User: Our target is the HIT domain-containing protein from Stentor coeruleus, perhaps only one domain of it, and our binder is a 122-residue nanobody.
Target sequence: MSESNSPHIPKDGEDSIFDKIVKREIPSTVVYEDDLVMAFRDIAPKAPVHILLIPKNRDGLTRMSVAEEKHKAIFGHMLWASSEIARREGLAEGWRLVINDGPNGGQVVYHLHMHILGGEKLGDFNKL
Starting nanobody: QVQLQESGGGLVQAGGSLRLSCAKSGRTDGINFVGWFRQAPGKEREFVAAILYRIDETNYADSVKGRFTILRDKGMNTAYLQMNSLEPEDTAVYYCAAGEINLYRNSVKIFWGQGTQVTVSS

Here is the predicted structure of the unmutated complex.
């Protein structure tokens, strides 16, 4: 594994970049927040609306593949929140919810997050 | 290295205004945000305002919304904080900050200015 080409996976107790956003140590454009989740605009958007939705307590969730039974409640809340965020953003014509997992999924930040994409006709999944 | 130089602090009466300036020099490619933090005596440094460069959006702490405005030179060499309707609670050392974020390394480097004192008397 090349150090320069591999994303860093935060250790227990180590903040991810998204943990620092939750702590207000670095700025973000927050569009939704409650006791459990925070959503903010992606700084390099891939669509007219591109929002990242995260659990505020990472609880070991560096990626979707490490999910445990105890995480079912936060996942349910995140799915509901994504729908509410899409409604507030005016995405009545449709939107896409994406979770990238691991290297083949294109994950870069190892803090579980959902991408909310919309505001235009989104392309078909390209054959990879 | 990014170097940051603040100016514009001082003593002002409550209800008054000040404008802070922050000049950036040195290597500026890779900066993701520029903004202002402040630290009152005995308190933690807290966020005030920032501009997120790639989406060109401004962000404010709730305590300053409607009173403070962050602006930048399009060349990204100078940022300003216009502070209106100042209150004694705004008394603090104000720090200009610029941040580099490396998502692959899960790291952020914040470059800080030396700070400029703002004192608001009642």
């Amino acid at each position: 594994m090349s150090e320069s080409n591999s994303p860093h996976i935060p250790k227990d107790g180590e903040d991810s970049i998204f943990d620092k956003i939750v702590k207000r140590e670095i700025p973000s454009t927050v569009v939704y927040e409650d006791d459990l989740v925070m959503a903010f605009r992606d700084i390099a958007p891939k669509a007219p609306v591109h929002i990242l939705l995260i659990p505020k307590n990472r609880d070991g969730l560096t990626r979707m593949s490490v999910a445990e039974e105890k995480h079912k409640a936060i996942f349910g809340h995140m799915l509901w929140a994504s729908s509410e965020i899409a409604r507030r953003e005016g995405l009545a014509e449709g939107w896409r919810l994406v979770i990238n997992d691991g290297p083949n999924g294109g994950q870069v930040v190892y803090h579980l997050h959902m991408h909310i994409l919309g505001g235009e006709k989104l392309g078909d999944f390209n054959k990879l | 290295q990014v170097q940051l130089q603040e100016s514009g602090g001082g003593l002002v009466q409550a209800g008054g205004s000040l404008r802070l300036s922050c000049a950036k020099s040195g290597r500026t490619d890779g900066i993701n945000f520029v903004g202002w933090f402040r630290q009152a005596p005995g308190k933690e440094r807290e966020f005030v305002a920032a501009i997120l460069y790639r989406i060109d959006e401004t962000n404010y702490a709730d305590s300053v919304k409607g009173r403070f405005t962050i602006l930048r030179d399009k060349g990204m060499n100078t940022a300003y904080l216009q502070m209106n309707s100042l209150e004694p609670e705004d008394t603090a050392v104000y720090y200009c900050a610029a941040g580099e974020i490396n998502l692959y390394r899960n790291s952020v480097k914040i470059f800080w200015g030396q700070g400029t004192q703002v004192t608001v008397s009642s």
What is this target, and where does the nanobody sit?

Expert: HIT proteins are named for a histidine triad motif, and many act on nucleotides. The modelled site is mostly loops: Ile26 to Thr29, the stretch around Ile43 and Pro45, and Val108 and Val109, with Ile17 on a nearby helix. It is largely greasy, with some polar and charged residues. Numbering is sequential along each chain. Structures and outcomes alike are computed, not measured, so experiments could disagree about binding. The incumbent is the best design so far, and each round edits it.

User: Round 1 is serine 107 to valine, in CDR3. Would you expect it to destabilise the binder–target complex?

Expert: Yes, the complex is likely destabilised, and by a large margin. Ser107 only grazes the target's Ile17, and with Val107 the model finds no placement it trusts. Perhaps this spot has little room for a bulkier, greasy side chain. The starting design remains the incumbent.

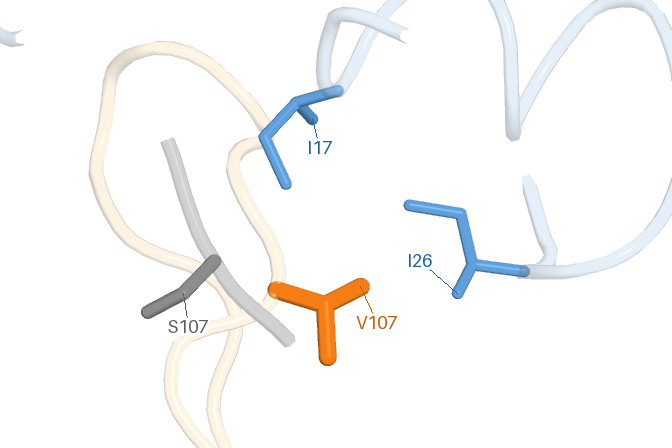
Serine 107 to valine, laid onto the earlier design's pose, near target Ile17 and Ile26; old side chain gray, new one orange, target residues blue. Throughout, dashed lines are the polar contacts of just the one model drawn; the text follows the consensus of the predictions, so the two can differ.

User: Round 2 is leucine 52 to alanine, in CDR2. What's the predicted effect on binding?

Expert: Negative, and strongly so. Leu52 rests against the target's Pro27 and Ser28, while the Ala52 variant has no reliable predicted pose. Alanine is probably too small to fill the space leucine occupies. The incumbent stays.

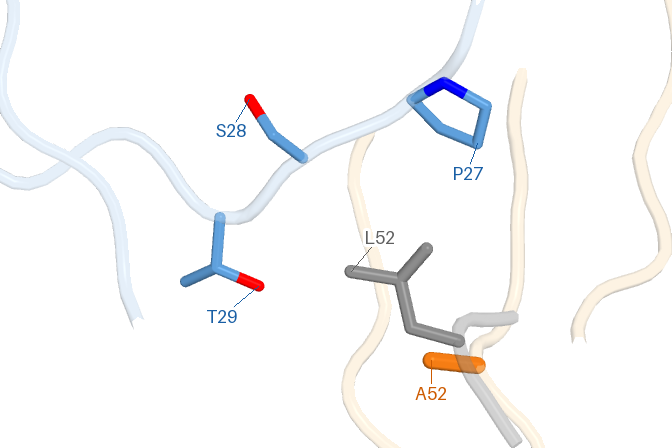
Leucine 52 to alanine, laid onto the earlier design's pose, near target Pro27, Ser28 and Thr29.

User: Round 3 pairs leucine 52 to valine with arginine 54 to lysine, both in CDR2. Is the pair an upgrade?

Expert: No, more of a sidegrade, by prediction. Leu52 touches the target's Pro27 and Ser28; Val52 leans on Ile43 instead. Arg54 lies against Ala44, whereas Lys54 makes only slight contact with Ile43. One greasy contact may be standing in for another. Neither change is carried forward.

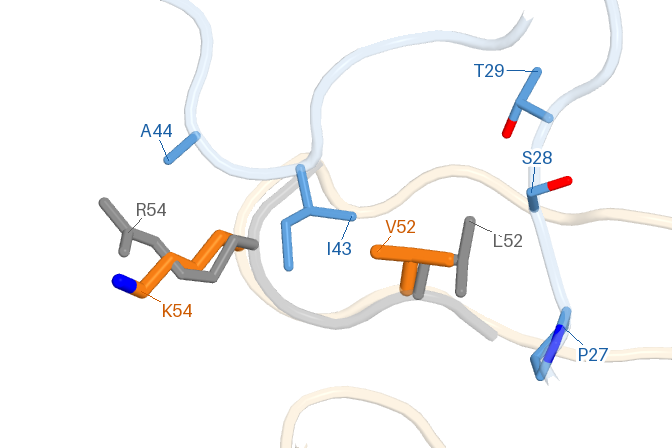
Leucine 52 to valine and arginine 54 to lysine, near target Pro27, Ser28, Thr29, Ile43 and Ala44.

User: Round 4 joins phenylalanine 33 to tryptophan, in CDR1, with leucine 52 to isoleucine. Would you expect that to destabilise the complex?

Expert: No, the complex is likely stabilised, and by a large margin. Ile52 keeps Leu52's contacts with the target's Pro27 and Ser28 and adds Ile43. Trp33 keeps Pro27 but gives up Phe33's contact with Ile26, which the binder's Ile101 now covers. The broader greasy contact at residue 52 may help, though the pair can't be split. Trp33 and Ile52 both enter the incumbent.

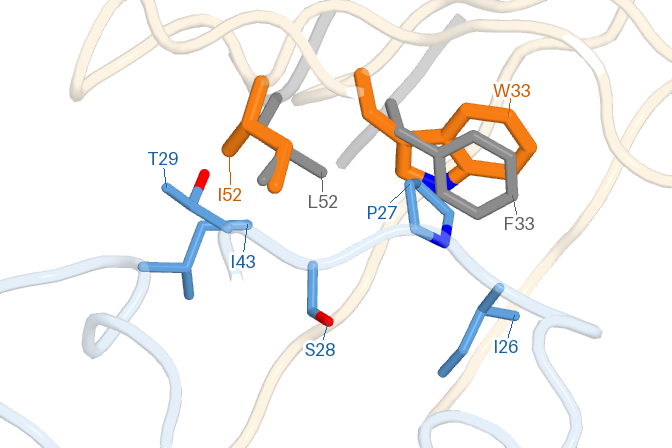
Phenylalanine 33 to tryptophan and leucine 52 to isoleucine, near target Ile26, Pro27, Ser28, Thr29 and Ile43.

User: Round 5 takes asparagine 32 to isoleucine and tryptophan 33 to tyrosine, neighbours in CDR1. What's the predicted effect?

Expert: Negative. Residue 32 skims the target's Ile43 either way, and residue 33 stays against Pro27 either way. Nearby, the binder's Ile101 loses Pro27 and Leu103 loses Phe18. Tyrosine offers a smaller aromatic surface than tryptophan, which may contribute, but the two substitutions arrive together. Asn32 and Trp33 stay.

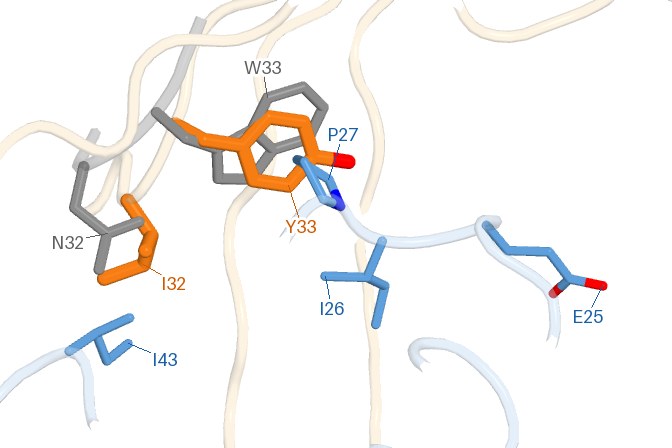
Asparagine 32 to isoleucine and tryptophan 33 to tyrosine, near target Glu25, Ile26, Pro27 and Ile43.

User: Round 6 is tyrosine 104 to leucine, in CDR3. Is it an upgrade?

Expert: Yes, a predicted upgrade. Tyr104 lies against the target's Lys46 and hydrogen-bonds to it; Leu104 drops both and merely grazes Val108. The contacts don't explain the gain, since on paper they shrink. Because this substitution comes alone, the credit is its own, and Leu104 joins the incumbent.

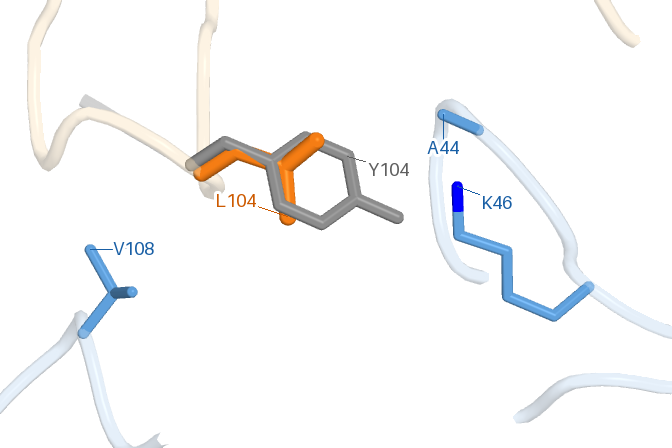
Tyrosine 104 to leucine, near target Ala44, Lys46 and Val108.

User: Round 7 combines tyrosine 53 to leucine with glutamate 57 to aspartate, both in CDR2. Would you expect it to destabilise the complex?

Expert: No, the complex is likely stabilised. Residue 53 has no lasting contact with the target before or after. Glu57 sits against Thr29 and Arg41; the shorter Asp57 gives up Arg41 but stays on Thr29 and hydrogen-bonds to it. That polar match may help, though nothing here isolates it from Leu53. Both enter the incumbent.

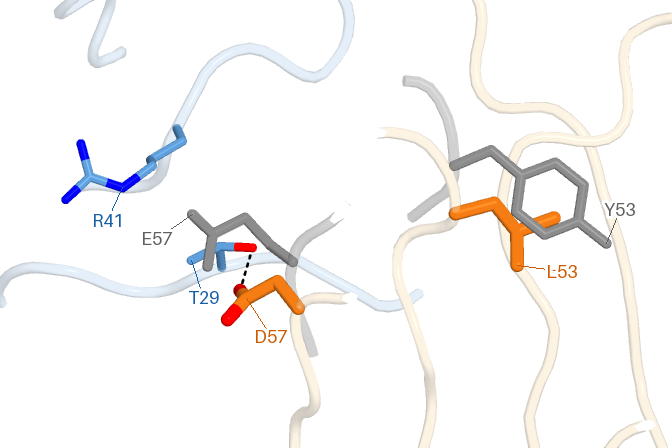
Tyrosine 53 to leucine and glutamate 57 to aspartate, near target Thr29 and Arg41.

User: Round 8 sets arginine 54 to aspartate in CDR2 alongside leucine 103 to asparagine in CDR3. What's the predicted effect?

Expert: Negative, by a wide margin. Arg54 touches the target's Pro45, and Leu103 nestles among Ile17, Phe18 and Val109. With both replaced, no trustworthy pose emerges. Polar asparagine is a poor match for those greasy neighbours, a likely part of the trouble, but Asp54 may share the blame. The incumbent is unchanged.

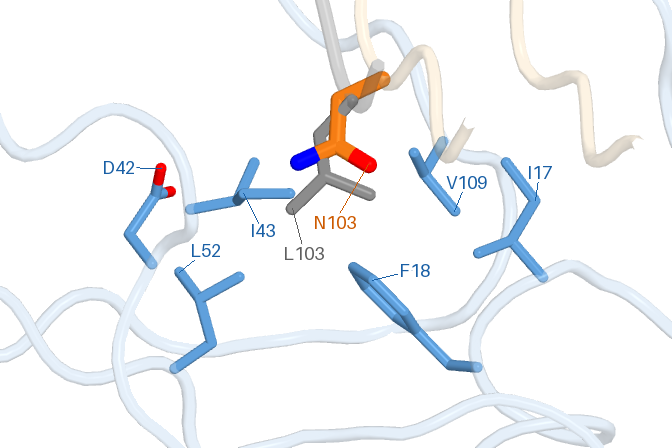
Leucine 103 to asparagine, near target Ile17, Phe18, Asp42, Ile43, Leu52 and Val109.

User: Round 9 is leucine 103 to arginine, on its own. Is it an upgrade?

Expert: No, a downgrade, and a large one by prediction. Arg103 still touches the target's Ile17 and Val109 and forms a salt bridge with Asp42, but it loses Phe18. The new charge pairing probably doesn't repay placing a charged side chain among greasy ones. Leu103 stays.

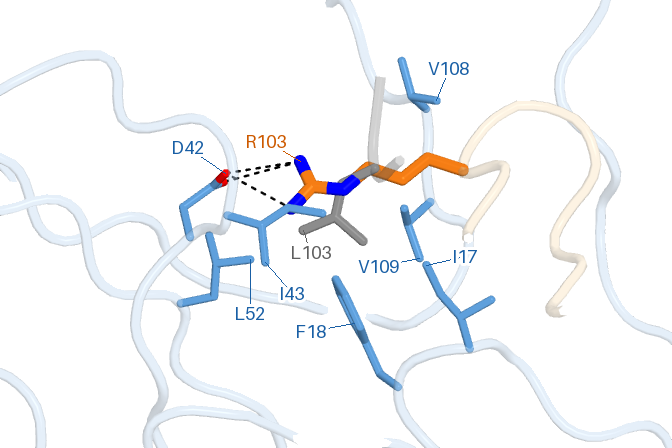
Leucine 103 to arginine, near target Ile17, Phe18, Asp42, Ile43, Leu52, Val108 and Val109.

User: Round 10 changes two CDR3 neighbours, asparagine 106 to histidine and serine 107 to aspartate. Would you expect that to destabilise the complex?

Expert: Yes, the complex is likely destabilised, and severely. Asn106 lightly touches the target's His8, Ile17, Val108 and Val109; His106 settles on His8 alone. Ser107's faint contact with Ile17 vanishes with Asp107, perhaps because a charged group suits that greasy neighbour badly. The two effects can't be separated, and neither substitution is kept.

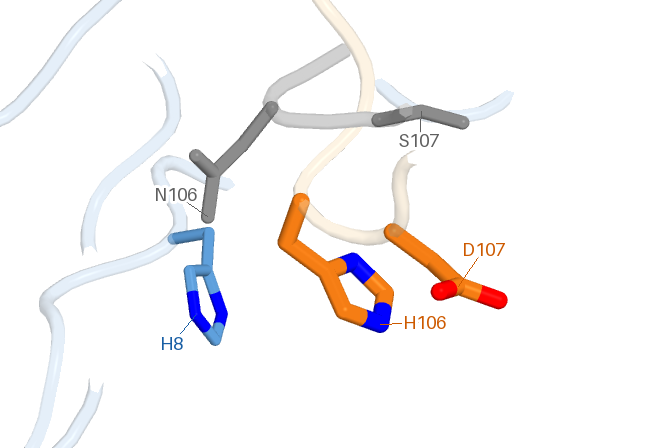
Asparagine 106 to histidine and serine 107 to aspartate, with the old binder laid onto the new pose, near target His8.

User: Round 11 is leucine 103 to valine with asparagine 106 to serine, again in CDR3. What's the predicted effect?

Expert: Negative, and heavily so. Leu103 reaches the target's Ile17, Phe18 and Val109, while Val103 touches only Val108 and Val109. Ser106 rests on His8, in place of Asn106's scattered light touches. Valine is greasy but smaller, so it may fill the space less well; Ser106 could matter too. The incumbent stands.

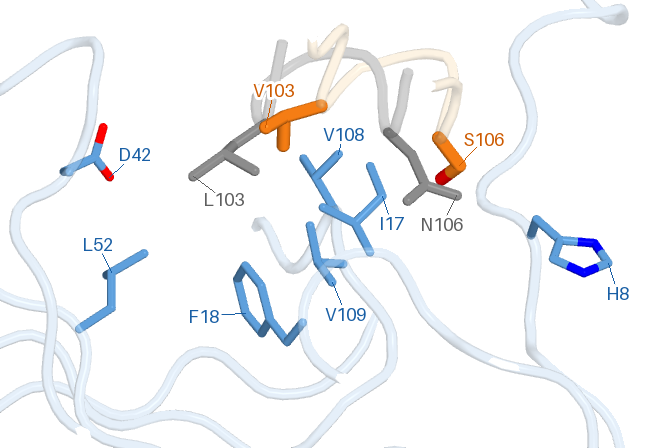
Leucine 103 to valine and asparagine 106 to serine, near target His8, Ile17, Phe18, Asp42, Leu52, Val108 and Val109.

User: Round 12 is isoleucine 101 to phenylalanine, in CDR3. Is it an upgrade?

Expert: No, a downgrade, again large by prediction. Both side chains sit against the target's Ile26 and Ile43, so these contacts don't explain the drop. The one listed loss is elsewhere, between the binder's Phe37 and the target's Glu25. Phenylalanine's extra bulk may fit poorly. Ile101 stays.

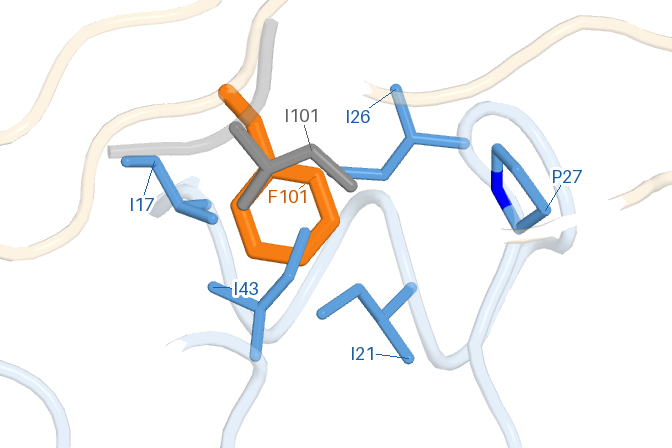
Isoleucine 101 to phenylalanine, near target Ile17, Ile21, Ile26, Pro27 and Ile43.

User: Round 13 pairs arginine 54 to glutamate with serine 107 to glycine. Would you expect it to destabilise the complex?

Expert: Yes, the complex is likely destabilised, though less drastically than in round 12. Arg54 lies on the target's Pro45; Glu54 just brushes Ile43. Residue 107 grazes Ile17 before and after. The lost Pro45 contact may matter, but Gly107 can't be ruled out. Neither is carried forward.

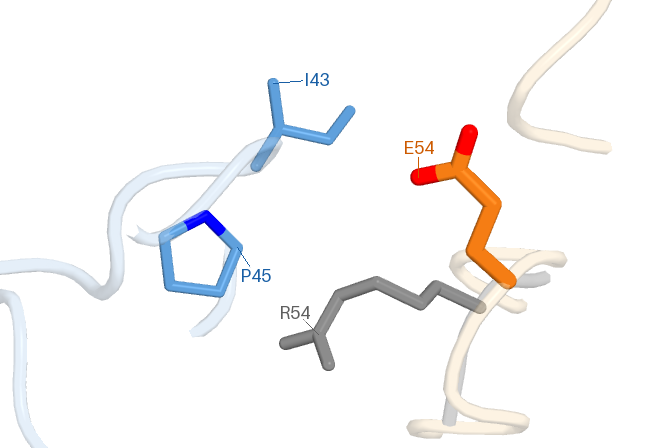
Arginine 54 to glutamate, near target Ile43 and Pro45.

User: Round 14 brings isoleucine 52 to valine and arginine 54 to lysine, both in CDR2. What's the predicted effect?

Expert: Negative. Ile52 spans the target's Pro27 and Ile43, and the smaller Val52 keeps only Ile43. Arg54 contacts Pro45, while Lys54 finds no lasting partner. Less greasy contact at residue 52 is a plausible cause, with Lys54 possibly adding to it. Ile52 and Arg54 remain.

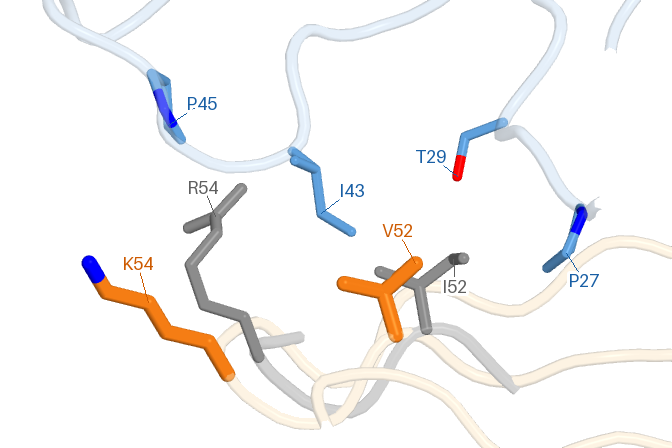
Isoleucine 52 to valine and arginine 54 to lysine, near target Pro27, Thr29, Ile43 and Pro45.

User: Round 15 takes leucine 104 to arginine and arginine 105 to leucine, side by side in CDR3. Is the pair an upgrade?

Expert: No, a steep downgrade by prediction. Leu104 lightly touches the target's Lys46 and Val108. Arg104 gains more: contacts with Asn5 and Pro7, a side-chain hydrogen bond to Asn5's backbone, and a backbone-to-backbone one with His8. Residue 105 trades a faint touch on Val108 for one on His8. The whole pose shifts, and the added contacts don't explain the loss. The incumbent holds.

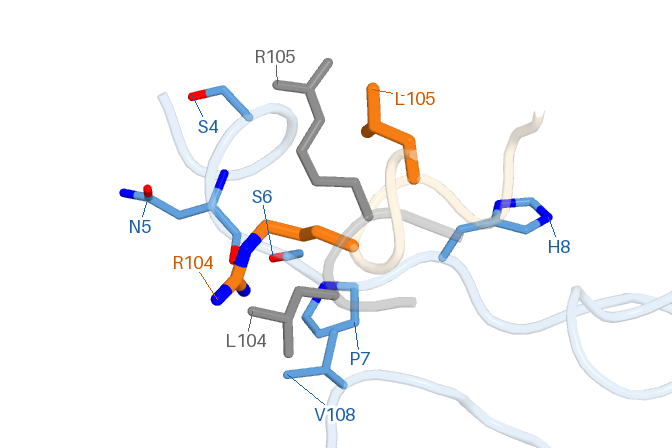
Leucine 104 to arginine and arginine 105 to leucine, with the old binder laid onto the new pose, near target Ser4, Asn5, Ser6, Pro7, His8 and Val108.

User: Round 16 is alanine 50 to leucine, in CDR2. Would you expect it to destabilise the complex?

Expert: Yes, the complex is likely destabilised, by a large margin. Ala50 sits against the target's Pro27, and with Leu50 no dependable pose is predicted. The larger side chain probably crowds a tight spot. Ala50 stays.

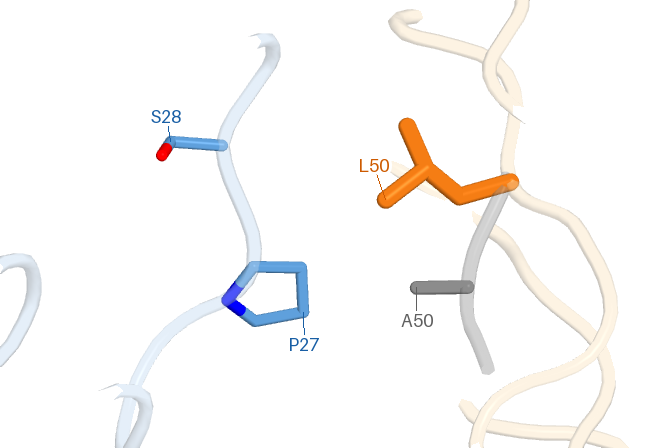
Alanine 50 to leucine, laid onto the earlier design's pose, near target Pro27 and Ser28.

User: Which design is the overall best, then?

Expert: The incumbent from round 7, predicted to be far better than the start. It carries Trp33, Ile52, Leu53, Leu104 and Asp57.
Final design: QVQLQESGGGLVQAGGSLRLSCAKSGRTDGINWVGWFRQAPGKEREFVAAIILRIDDTNYADSVKGRFTILRDKGMNTAYLQMNSLEPEDTAVYYCAAGEINLLRNSVKIFWGQGTQVTVSS

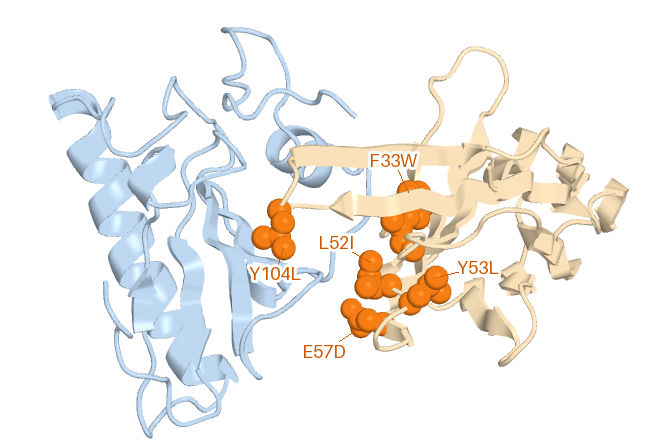
The whole final complex, target pale blue and binder pale orange, with the side chains that differ from the start as orange spheres.

User: So what does this target want from a binder?

Expert: The predictions favor greasy side chains of the right size. In CDR3, leucine at 103 serves the target's Ile17, Phe18 and Val109; arginine alone fails there, and asparagine and valine fail in pairs. Isoleucine at 101 suits Ile26 and Ile43 better than phenylalanine does. In CDR2, residue 52 wants a mid-sized greasy side chain against Pro27 and Ile43: isoleucine looks best, though its gain came with Trp33, and alanine is too little. Residue 50, by Pro27, should stay small.

Other preferences are less certain. Tryptophan at 33 is favored, but only in paired tests. Aspartate at 57 matches Thr29, though it arrived with Leu53. Arginine at 54 seems worth keeping beside Pro45, as no replacement helped, always in pairs. Leucine beats tyrosine at 104 for reasons the contacts don't show.

Avoid valine at 107, where serine is the safest choice, and be wary of changing Asn106. Above all, don't simply count new polar contacts: Arg103 and the Arg104 pair both gained some and were still predicted to bind far worse.